Designing a minibinder for ribosomal protein eS24

The target is small ribosomal subunit protein eS24, from unclassified Candidatus Bathyarchaeota.

Target sequence: MDIEVLEEFYNPLLERREVRFQVKHPGSATPERFKVRQALREVFNVDLDRLFILRLVTKTGMNVSEGICHIYENPENVKYLVPRHIYVKNLPPEERAKLKEAR

Starting binder sequence: QDLDFSEENRSEAYELLYENLKKYGVSDDDTREFSRKLLANPDLPYKAIQEGAKSDNPKLQKALRSFITEWKEVLAEDQ

Predicted structure:
């Protein structure tokens, strides 16, 4: 998969980078959110506990996905600024399976 | 009294707050200084907002008063 950063904006109120990006995945289904998160980690050279994908949408019949991610300066702020449902969606598949099983 | 942000609506509230700071031309430096006060007590963010709405900084004061008005309208529509 190839990642292209379309826009980047800094939010000084929340001390976070707000990034709009595209993922090109020719011949492949929509990439798993956690795999995209790992690829973004490499692009930005930041730890995963600072990087969260808010949206990842593939247009029907297209091999391109568009998304939004936020990169926090201070990982301590994440628990107050990232909604739980977004946090859970960003977990590795194994960790998400554990939360589902614990129900 | 209970205008603090729920876990469900917190993201929307912060988005609206930042939009108001931009609308009234609050500088990045002033925004960052306010952010430190806001995030120092992240369980009670509305207190920092109300204090900033009484500040000596006229752009910050106007932005925060505007946010308070808009957020009250959002909460009233959800009831």

Every structure and outcome here is a computed prediction, with no laboratory measurement behind it.

1. Problem: The starting binder is our first template, the best design so far. Will valine in place of its Tyr14 and alanine in place of its Pro42 let it engage the target more strongly? Solution: No, it is predicted to engage far less strongly. In the template, Tyr14 of the first helix lies against the target's Leu14 and Leu81, while Pro42, in a loop, meets the target's Tyr80. The mutant cannot be placed reliably. Both new side chains are smaller and may leave gaps, but their effects cannot be separated.

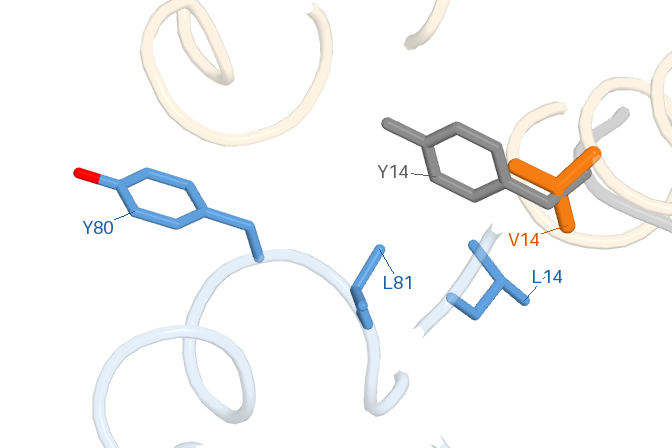
Valine in place of Tyr14 near the target's Leu14, Tyr80 and Leu81, with the old side chain gray, the new one orange and target residues blue. The close-ups each come from a single predicted structure, whose polar contacts are dashed; the text counts only contacts that most of the models share.

2. Problem: Would isoleucine in place of Leu17 make the binder better? Solution: Probably, yes; predicted binding improves. Either side chain rests against the target's Leu13, a greasy loop residue, and the binder's Ser11 now also reaches the target's Leu81. Isoleucine branches closer to the backbone, which may seat the first helix a little differently. This mutant becomes the template.

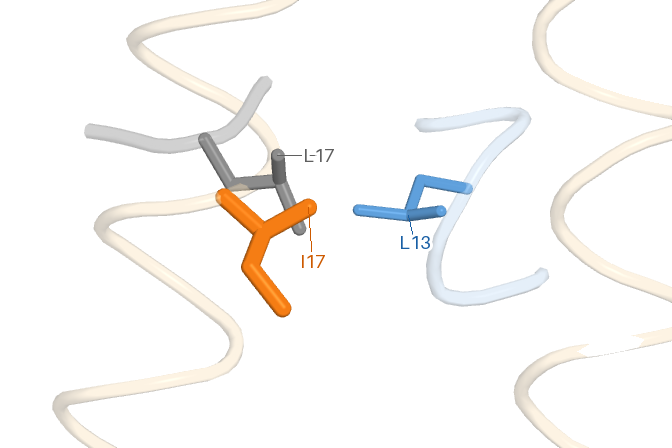
Isoleucine in place of Leu17, beside the target's Leu13.

3. Problem: Does tryptophan in place of Tyr14, with valine in place of Thr31, weaken or strengthen predicted binding? Solution: It weakens it. Trp14 still covers the target's Leu14 and Leu81 and adds a hydrogen bond to its Tyr80 backbone. Val31, in the second helix, keeps threonine's contacts with the target's Pro12 and Leu13. The binder's Arg10 gains hydrogen bonds to the backbone of the target's Lys79 and Tyr80, but Ser11 loses Leu81. Extra hydrogen bonds evidently do not guarantee a better fit, and the template stays.

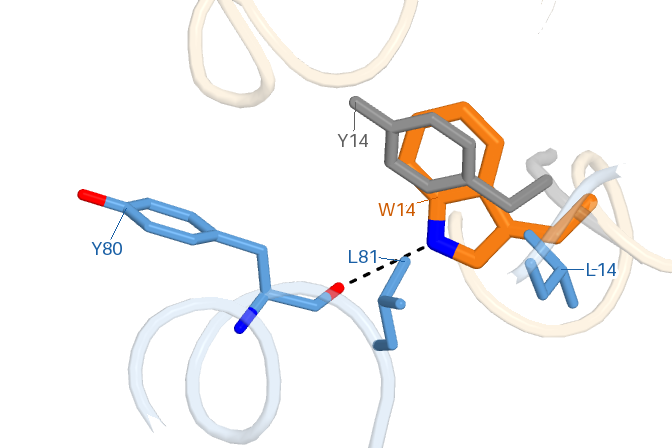
Tryptophan in place of Tyr14, with the target's Leu14, Tyr80 and Leu81.

4. Problem: Gain, loss or no change from isoleucine in place of Tyr14 and glutamate in place of Pro42? Solution: A large predicted loss. No dependable binding arrangement emerges. Isoleucine is hydrophobic but may lack the ring's reach across the target's Leu14 and Leu81, while glutamate puts a flexible, charged side chain where proline met the target's Tyr80. Either could be responsible.

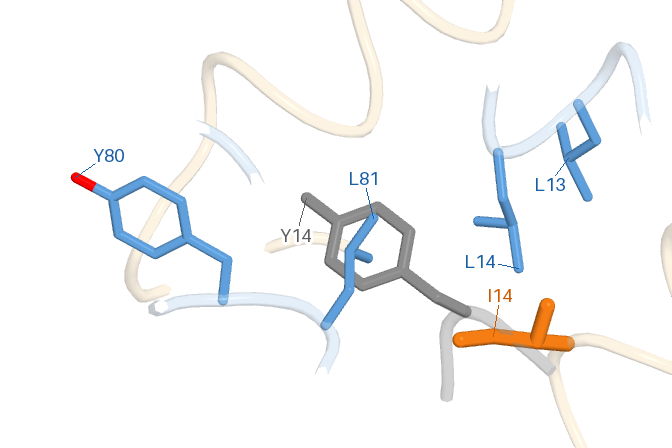
Isoleucine in place of Tyr14, near the target's Leu13, Leu14, Tyr80 and Leu81.

5. Problem: Imagine a binder that differs from the template only by isoleucine in place of Arg10 and glutamate in place of Asp43. How would its predicted affinity compare? Solution: It comes out higher. Position 10 in the first helix and position 43 in the loop both touch the target's Tyr80, before and after. Isoleucine may offer the ring a better nonpolar surface, and the longer glutamate may reach it more easily, though the contacts do not settle which matters. Both mutations join the template.

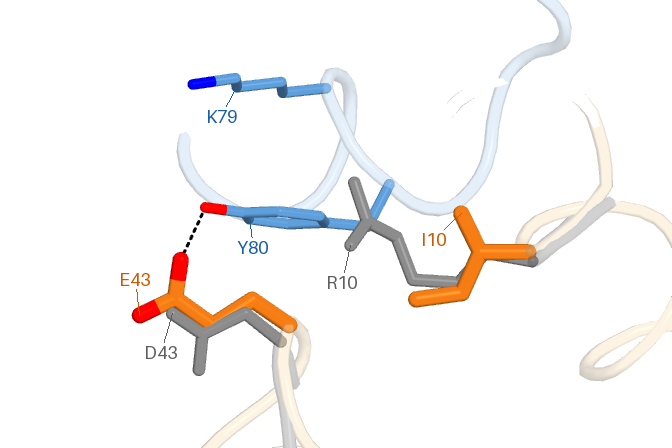
Isoleucine in place of Arg10 and glutamate in place of Asp43, by the target's Lys79 and Tyr80.

6. Problem: Will arginine in place of Tyr14 and methionine in place of Arg32 tighten the binder's modelled hold? Solution: No, the predicted hold is far weaker. The mutant finds no convincing position on the target. Arg32, in the second helix, only grazes the target's Pro12 in the template, so suspicion falls more on position 14, where a charge replaces a ring beside the target's leucines. The pairing leaves that unproven.

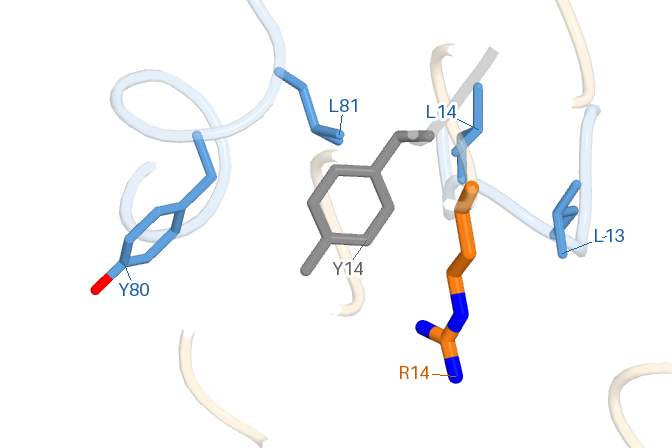
Arginine in place of Tyr14, near the target's Leu13, Leu14, Tyr80 and Leu81.

7. Problem: Would threonine in place of Asp28 make the binder better? Solution: Probably not; the prediction looks about the same. Both residues lean on the target's Pro12 from the second helix. Proline offers no charge to pair with, so aspartate's charge seems dispensable here. The template keeps Asp28.

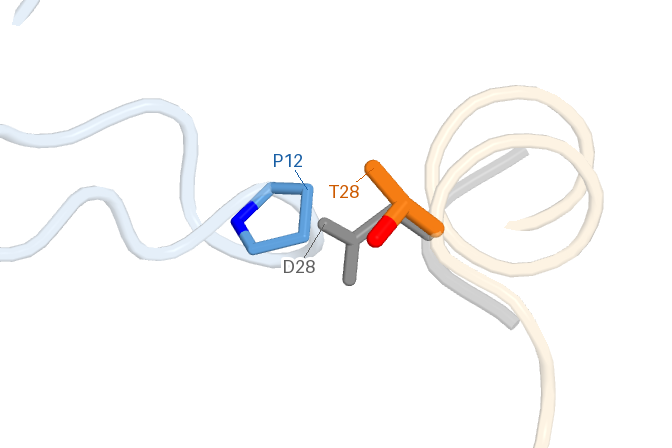
Threonine in place of Asp28, beside the target's Pro12.

8. Problem: Does isoleucine in place of Pro42, with tyrosine in place of Glu43, weaken or strengthen predicted binding? Solution: It weakens it greatly. Both original loop residues lie against the target's Tyr80, whereas the mutant's placement is uncertain. Losing proline's rigidity could reshape the loop, or the bulkier pair could crowd the target's ring.

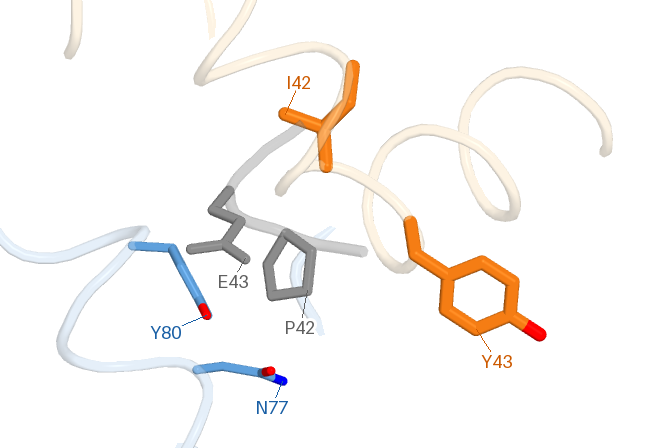
Isoleucine in place of Pro42 and tyrosine in place of Glu43, near the target's Asn77 and Tyr80.

9. Problem: Gain, loss or no change from threonine in place of Tyr14? Solution: A large predicted loss. This mutation alone leaves the binder without a credible docking position. Threonine keeps a hydroxyl but cannot span the target's Leu14 and Leu81 as a ring can. A broad aromatic surface seems to matter, since among the replacements here only the tryptophan mutant retains a clear interface.

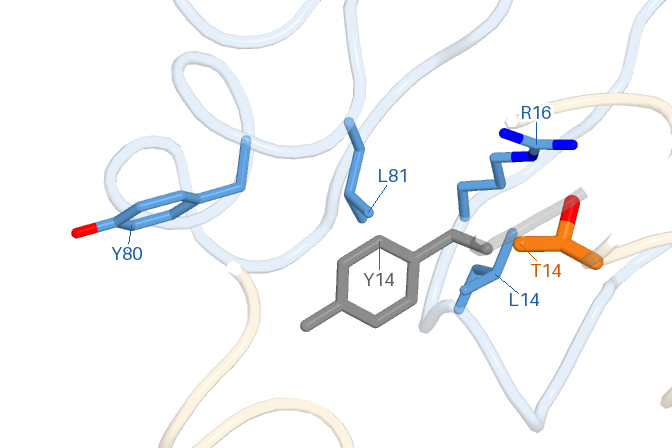
Threonine in place of Tyr14, near the target's Leu14, Arg16, Tyr80 and Leu81.

10. Problem: Imagine the template with only methionine in place of Ser35. How would its predicted affinity compare? Solution: It is far lower. Ser35, in the second helix, nestles against the target's Leu13 and hydrogen-bonds to that residue's backbone. With methionine, no trustworthy complex forms. The longer side chain has no hydroxyl to make that bond and probably lacks room so close to the target's loop.

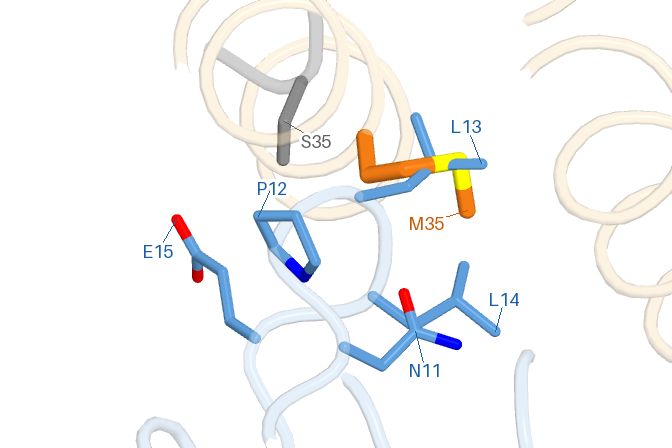
Methionine in place of Ser35, with the mutant overlaid on the template's pose near target residues Asn11 through Glu15.

11. Problem: Will isoleucine in place of Thr31 and phenylalanine in place of Ser35 give stronger predicted engagement? Solution: No, far weaker. Thr31 normally touches the target's Pro12 and Leu13, a helical turn from Ser35, and the mutant has no well-defined placement. Phenylalanine, like methionine, adds bulk and removes the hydroxyl at position 35. That could be enough, so isoleucine's part remains unknown.

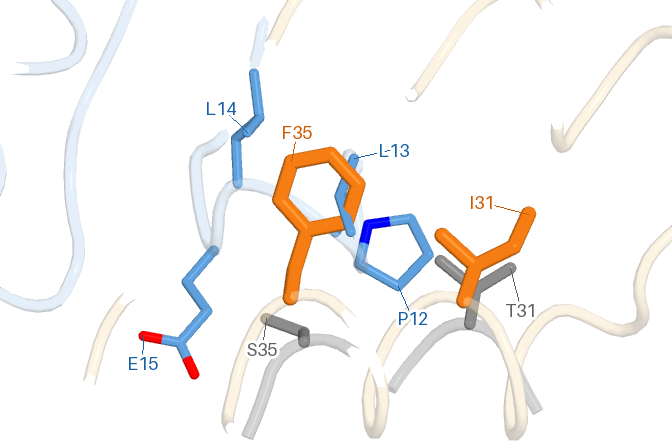
Isoleucine in place of Thr31 and phenylalanine in place of Ser35, overlaid on the template's pose near the target's Pro12, Leu13, Leu14 and Glu15.

12. Problem: Would leucine in place of Ile17 and alanine in place of Glu51 make the binder better? Solution: Probably not; it is predicted to be much worse. Leu17 still meets the target's Leu13, and position 51, in the third helix, has no consistent contact either way. Yet the binder's Ile10 loses the target's Tyr80, and Ser11 loses Leu81 and Pro83. This fits the idea from mutant 2 that position 17 helps seat the first helix, although Ala51 may contribute indirectly.

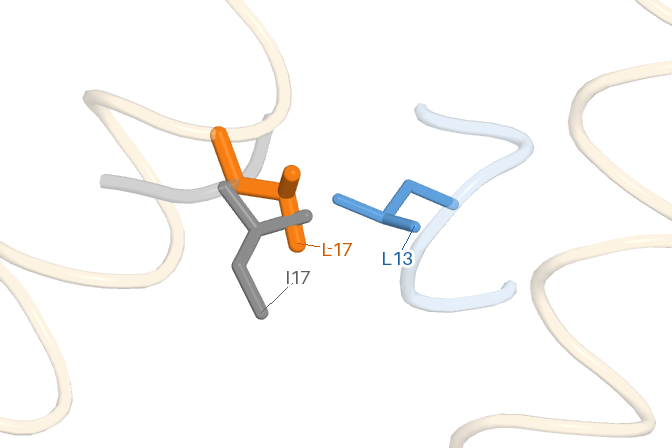
Leucine in place of Ile17, beside the target's Leu13.

13. Problem: Does isoleucine in place of Tyr18, with methionine in place of Glu43, weaken or strengthen predicted binding? Solution: It weakens it sharply. From the first helix, Tyr18 spreads over the target's Asn11, Pro12 and Leu13, while Glu43 meets its Tyr80. The mutant cannot be docked with any certainty. Isoleucine probably covers less of the target's loop than the ring does, but methionine may share the blame.

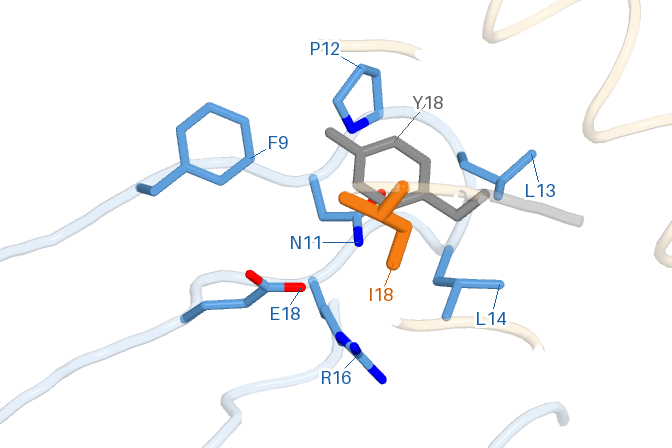
Isoleucine in place of Tyr18, near the target's Phe9, Asn11, Pro12, Leu13 and neighboring residues.

14. Problem: Gain, loss or no change from phenylalanine in place of Pro42? Solution: A large predicted loss. The binder shifts on the target, and Phe42 merely brushes the target's Leu81 instead of resting on Tyr80. The binder's Ile10 and Glu43 lose Tyr80 too. Since this mutation acts alone, proline's compact shape or its restraint on the loop appears to support that whole patch.

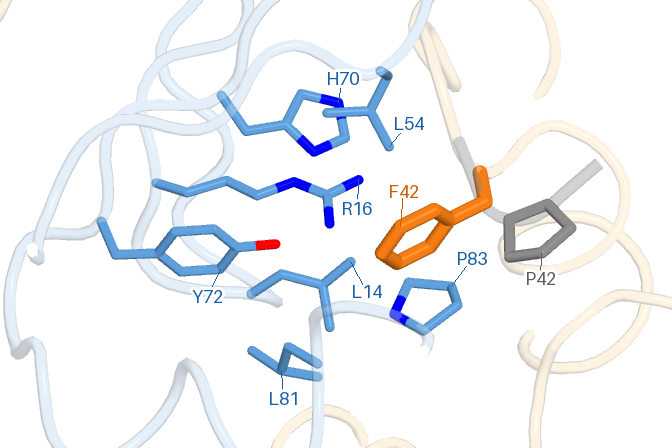
Phenylalanine in place of Pro42, with the template overlaid on the mutant's pose, near target residues including Leu14, Tyr72, Leu81 and Pro83.

15. Problem: Imagine the template with valine in place of Ser11 and glutamine in place of Glu43. How would its predicted affinity compare? Solution: It is much lower. Val11 keeps serine's contacts with the target's Leu81 and Pro83, and Gln43 still touches Tyr80, but the binder's Ile10 loses that ring. Branched valine may push the first helix outward, or the missing charge at position 43 may matter; the contacts cannot tell us which.

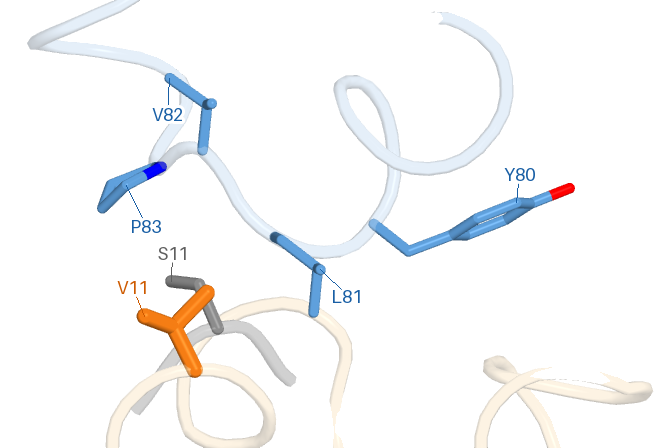
Valine in place of Ser11, by the target's Tyr80, Leu81, Val82 and Pro83.

16. Problem: Will asparagine in place of Asp4 and alanine in place of Ser11 let the binder engage more strongly in the prediction? Solution: Yes, more strongly. Ala11 keeps the contacts with the target's Leu81 and Pro83, and its backbone now hydrogen-bonds to the backbone of the target's Tyr80. Small, helix-favoring alanine may allow a closer approach. Position 4, in a loop, makes no lasting contact before or after, though an indirect effect is possible. Both mutations enter the template.

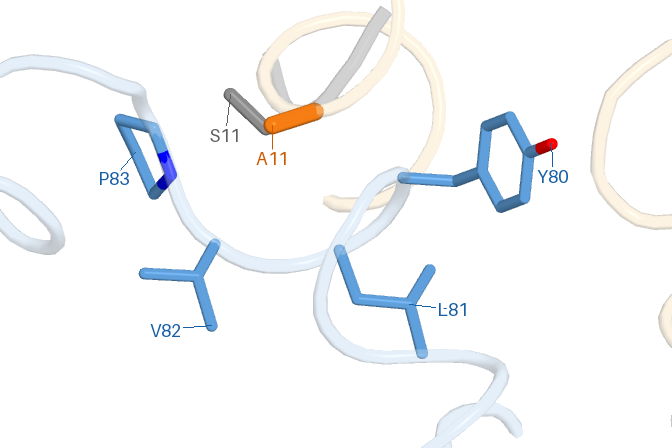
Alanine in place of Ser11, by the target's Tyr80, Leu81, Val82 and Pro83.

17. Problem: Would phenylalanine in place of Ala11 and glutamine in place of Leu21 make the binder better? Solution: Probably not; the prediction is far worse. Phe11 touches the target's Leu81 and Pro83 but forfeits the backbone bond, and polar Gln21, in the first helix, hardly reaches the Leu13 that leucine covered. The binder's Ile10 loses Tyr80, its Leu39 loses Leu14, and its Glu15 comes near the like-charged Glu18 of the target. The binder's Arg32 gains a hydrogen bond to the target's Tyr10 and a salt bridge to Glu73, which apparently cannot make up for the disturbed packing.

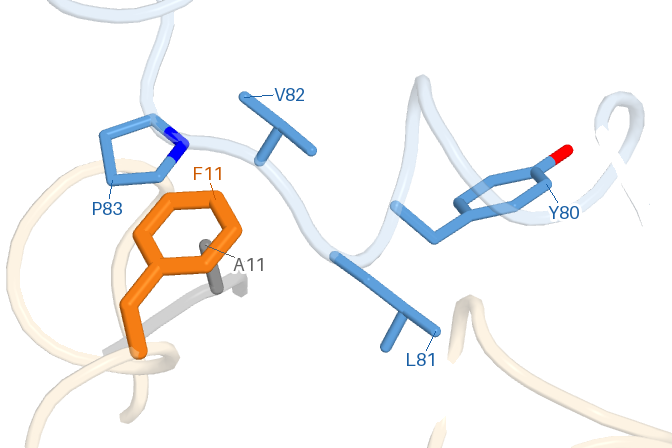
Phenylalanine in place of Ala11, by the target's Tyr80, Leu81, Val82 and Pro83.

18. Problem: Does leucine in place of Ile17, with arginine in place of Lys62, weaken or strengthen predicted binding? Solution: It weakens it greatly. Leu17 keeps the target's Leu13, and position 62, in the fourth helix, has no regular target contact in either form. Elsewhere, the binder's Ile10, Ala11 and Leu39 lose the target's Tyr80, Leu81 and Leu14, respectively. The resemblance to mutant 12, despite a different second mutation, points to leucine as the likely cause.

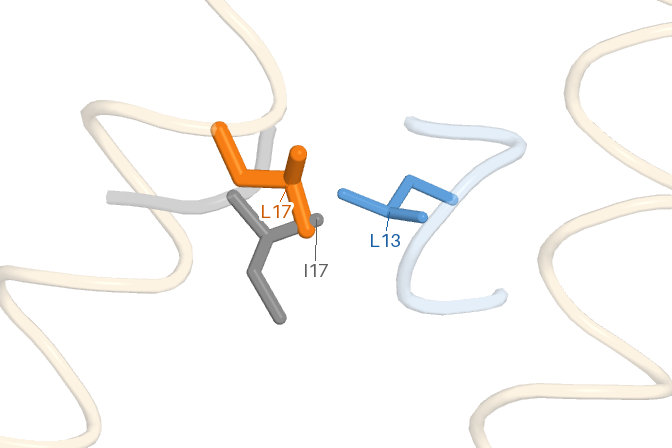
Leucine in place of Ile17, next to the target's Leu13.

19. Problem: Gain, loss or no change from aspartate in place of Glu15 and methionine in place of Ser35? Solution: A large predicted loss. In the template, Glu15 of the first helix forms a salt bridge with the target's Arg16, and Ser35 hydrogen-bonds to the backbone of its Pro12 and Leu13. The mutant settles into no reliable arrangement. Aspartate may be too short for the bridge, but Met35 is damaging by itself in mutant 10, so we learn little about position 15.

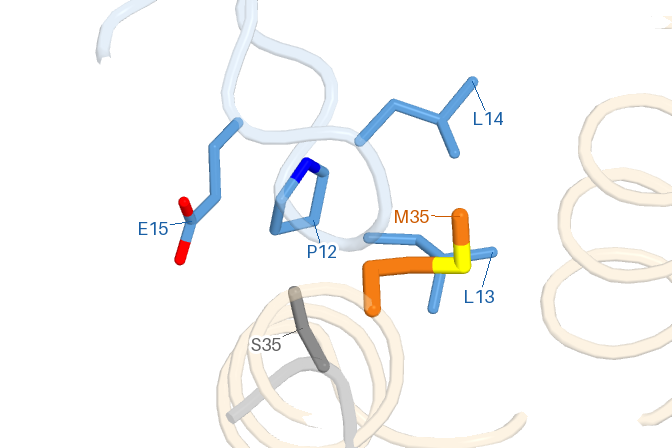
Methionine in place of Ser35, with the mutant overlaid on the template's pose near the target's Pro12, Leu13, Leu14 and Glu15.

The best design is mutant 16, which carries Asn4, Ile10, Ala11, Ile17 and Glu43. It is predicted to bind far better than the starting binder, with a confidently modelled interface.

Final binder sequence: QDLNFSEENIAEAYELIYENLKKYGVSDDDTREFSRKLLANPELPYKAIQEGAKSDNPKLQKALRSFITEWKEVLAEDQ

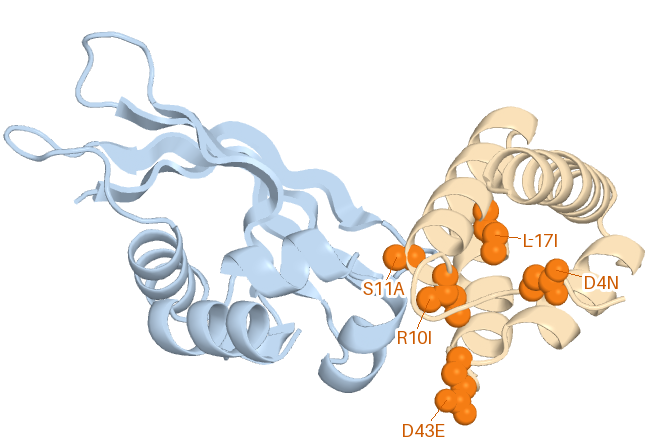
The final complex, with the target pale blue, the binder pale orange and side chains that differ from the start as orange spheres.

What does this target want? Around its Leu13, the predictions favor a nonpolar socket built from the binder's Ile17, Tyr18, Leu21, Phe34 and Leu38, with Thr31 alongside and isoleucine preferred to leucine at position 17. Position 35 is best left as a small serine that can hydrogen-bond to the target's backbone. Across the target's Leu14 and Leu81, they favor an aromatic ring at binder position 14, with tyrosine the best of those tried.

Around the target's Tyr80, the favored binder residues are a rigid Pro42 and the pair Ile10 and Glu43, the latter hydrogen-bonding to Tyr80 in the final model. A small Ala11 fits against the target's Leu81 and Pro83. The binder's Glu15 supplies a salt bridge to the target's Arg16, though its worth is never tested alone, and position 28 accepts aspartate or threonine.

The predictions argue against removing the ring at position 14, replacing Pro42, or adding bulk at position 35. Less certainly, since those mutations come in pairs, they discourage enlarging residue 11, giving up the ring of Tyr18, or making residue 21 polar.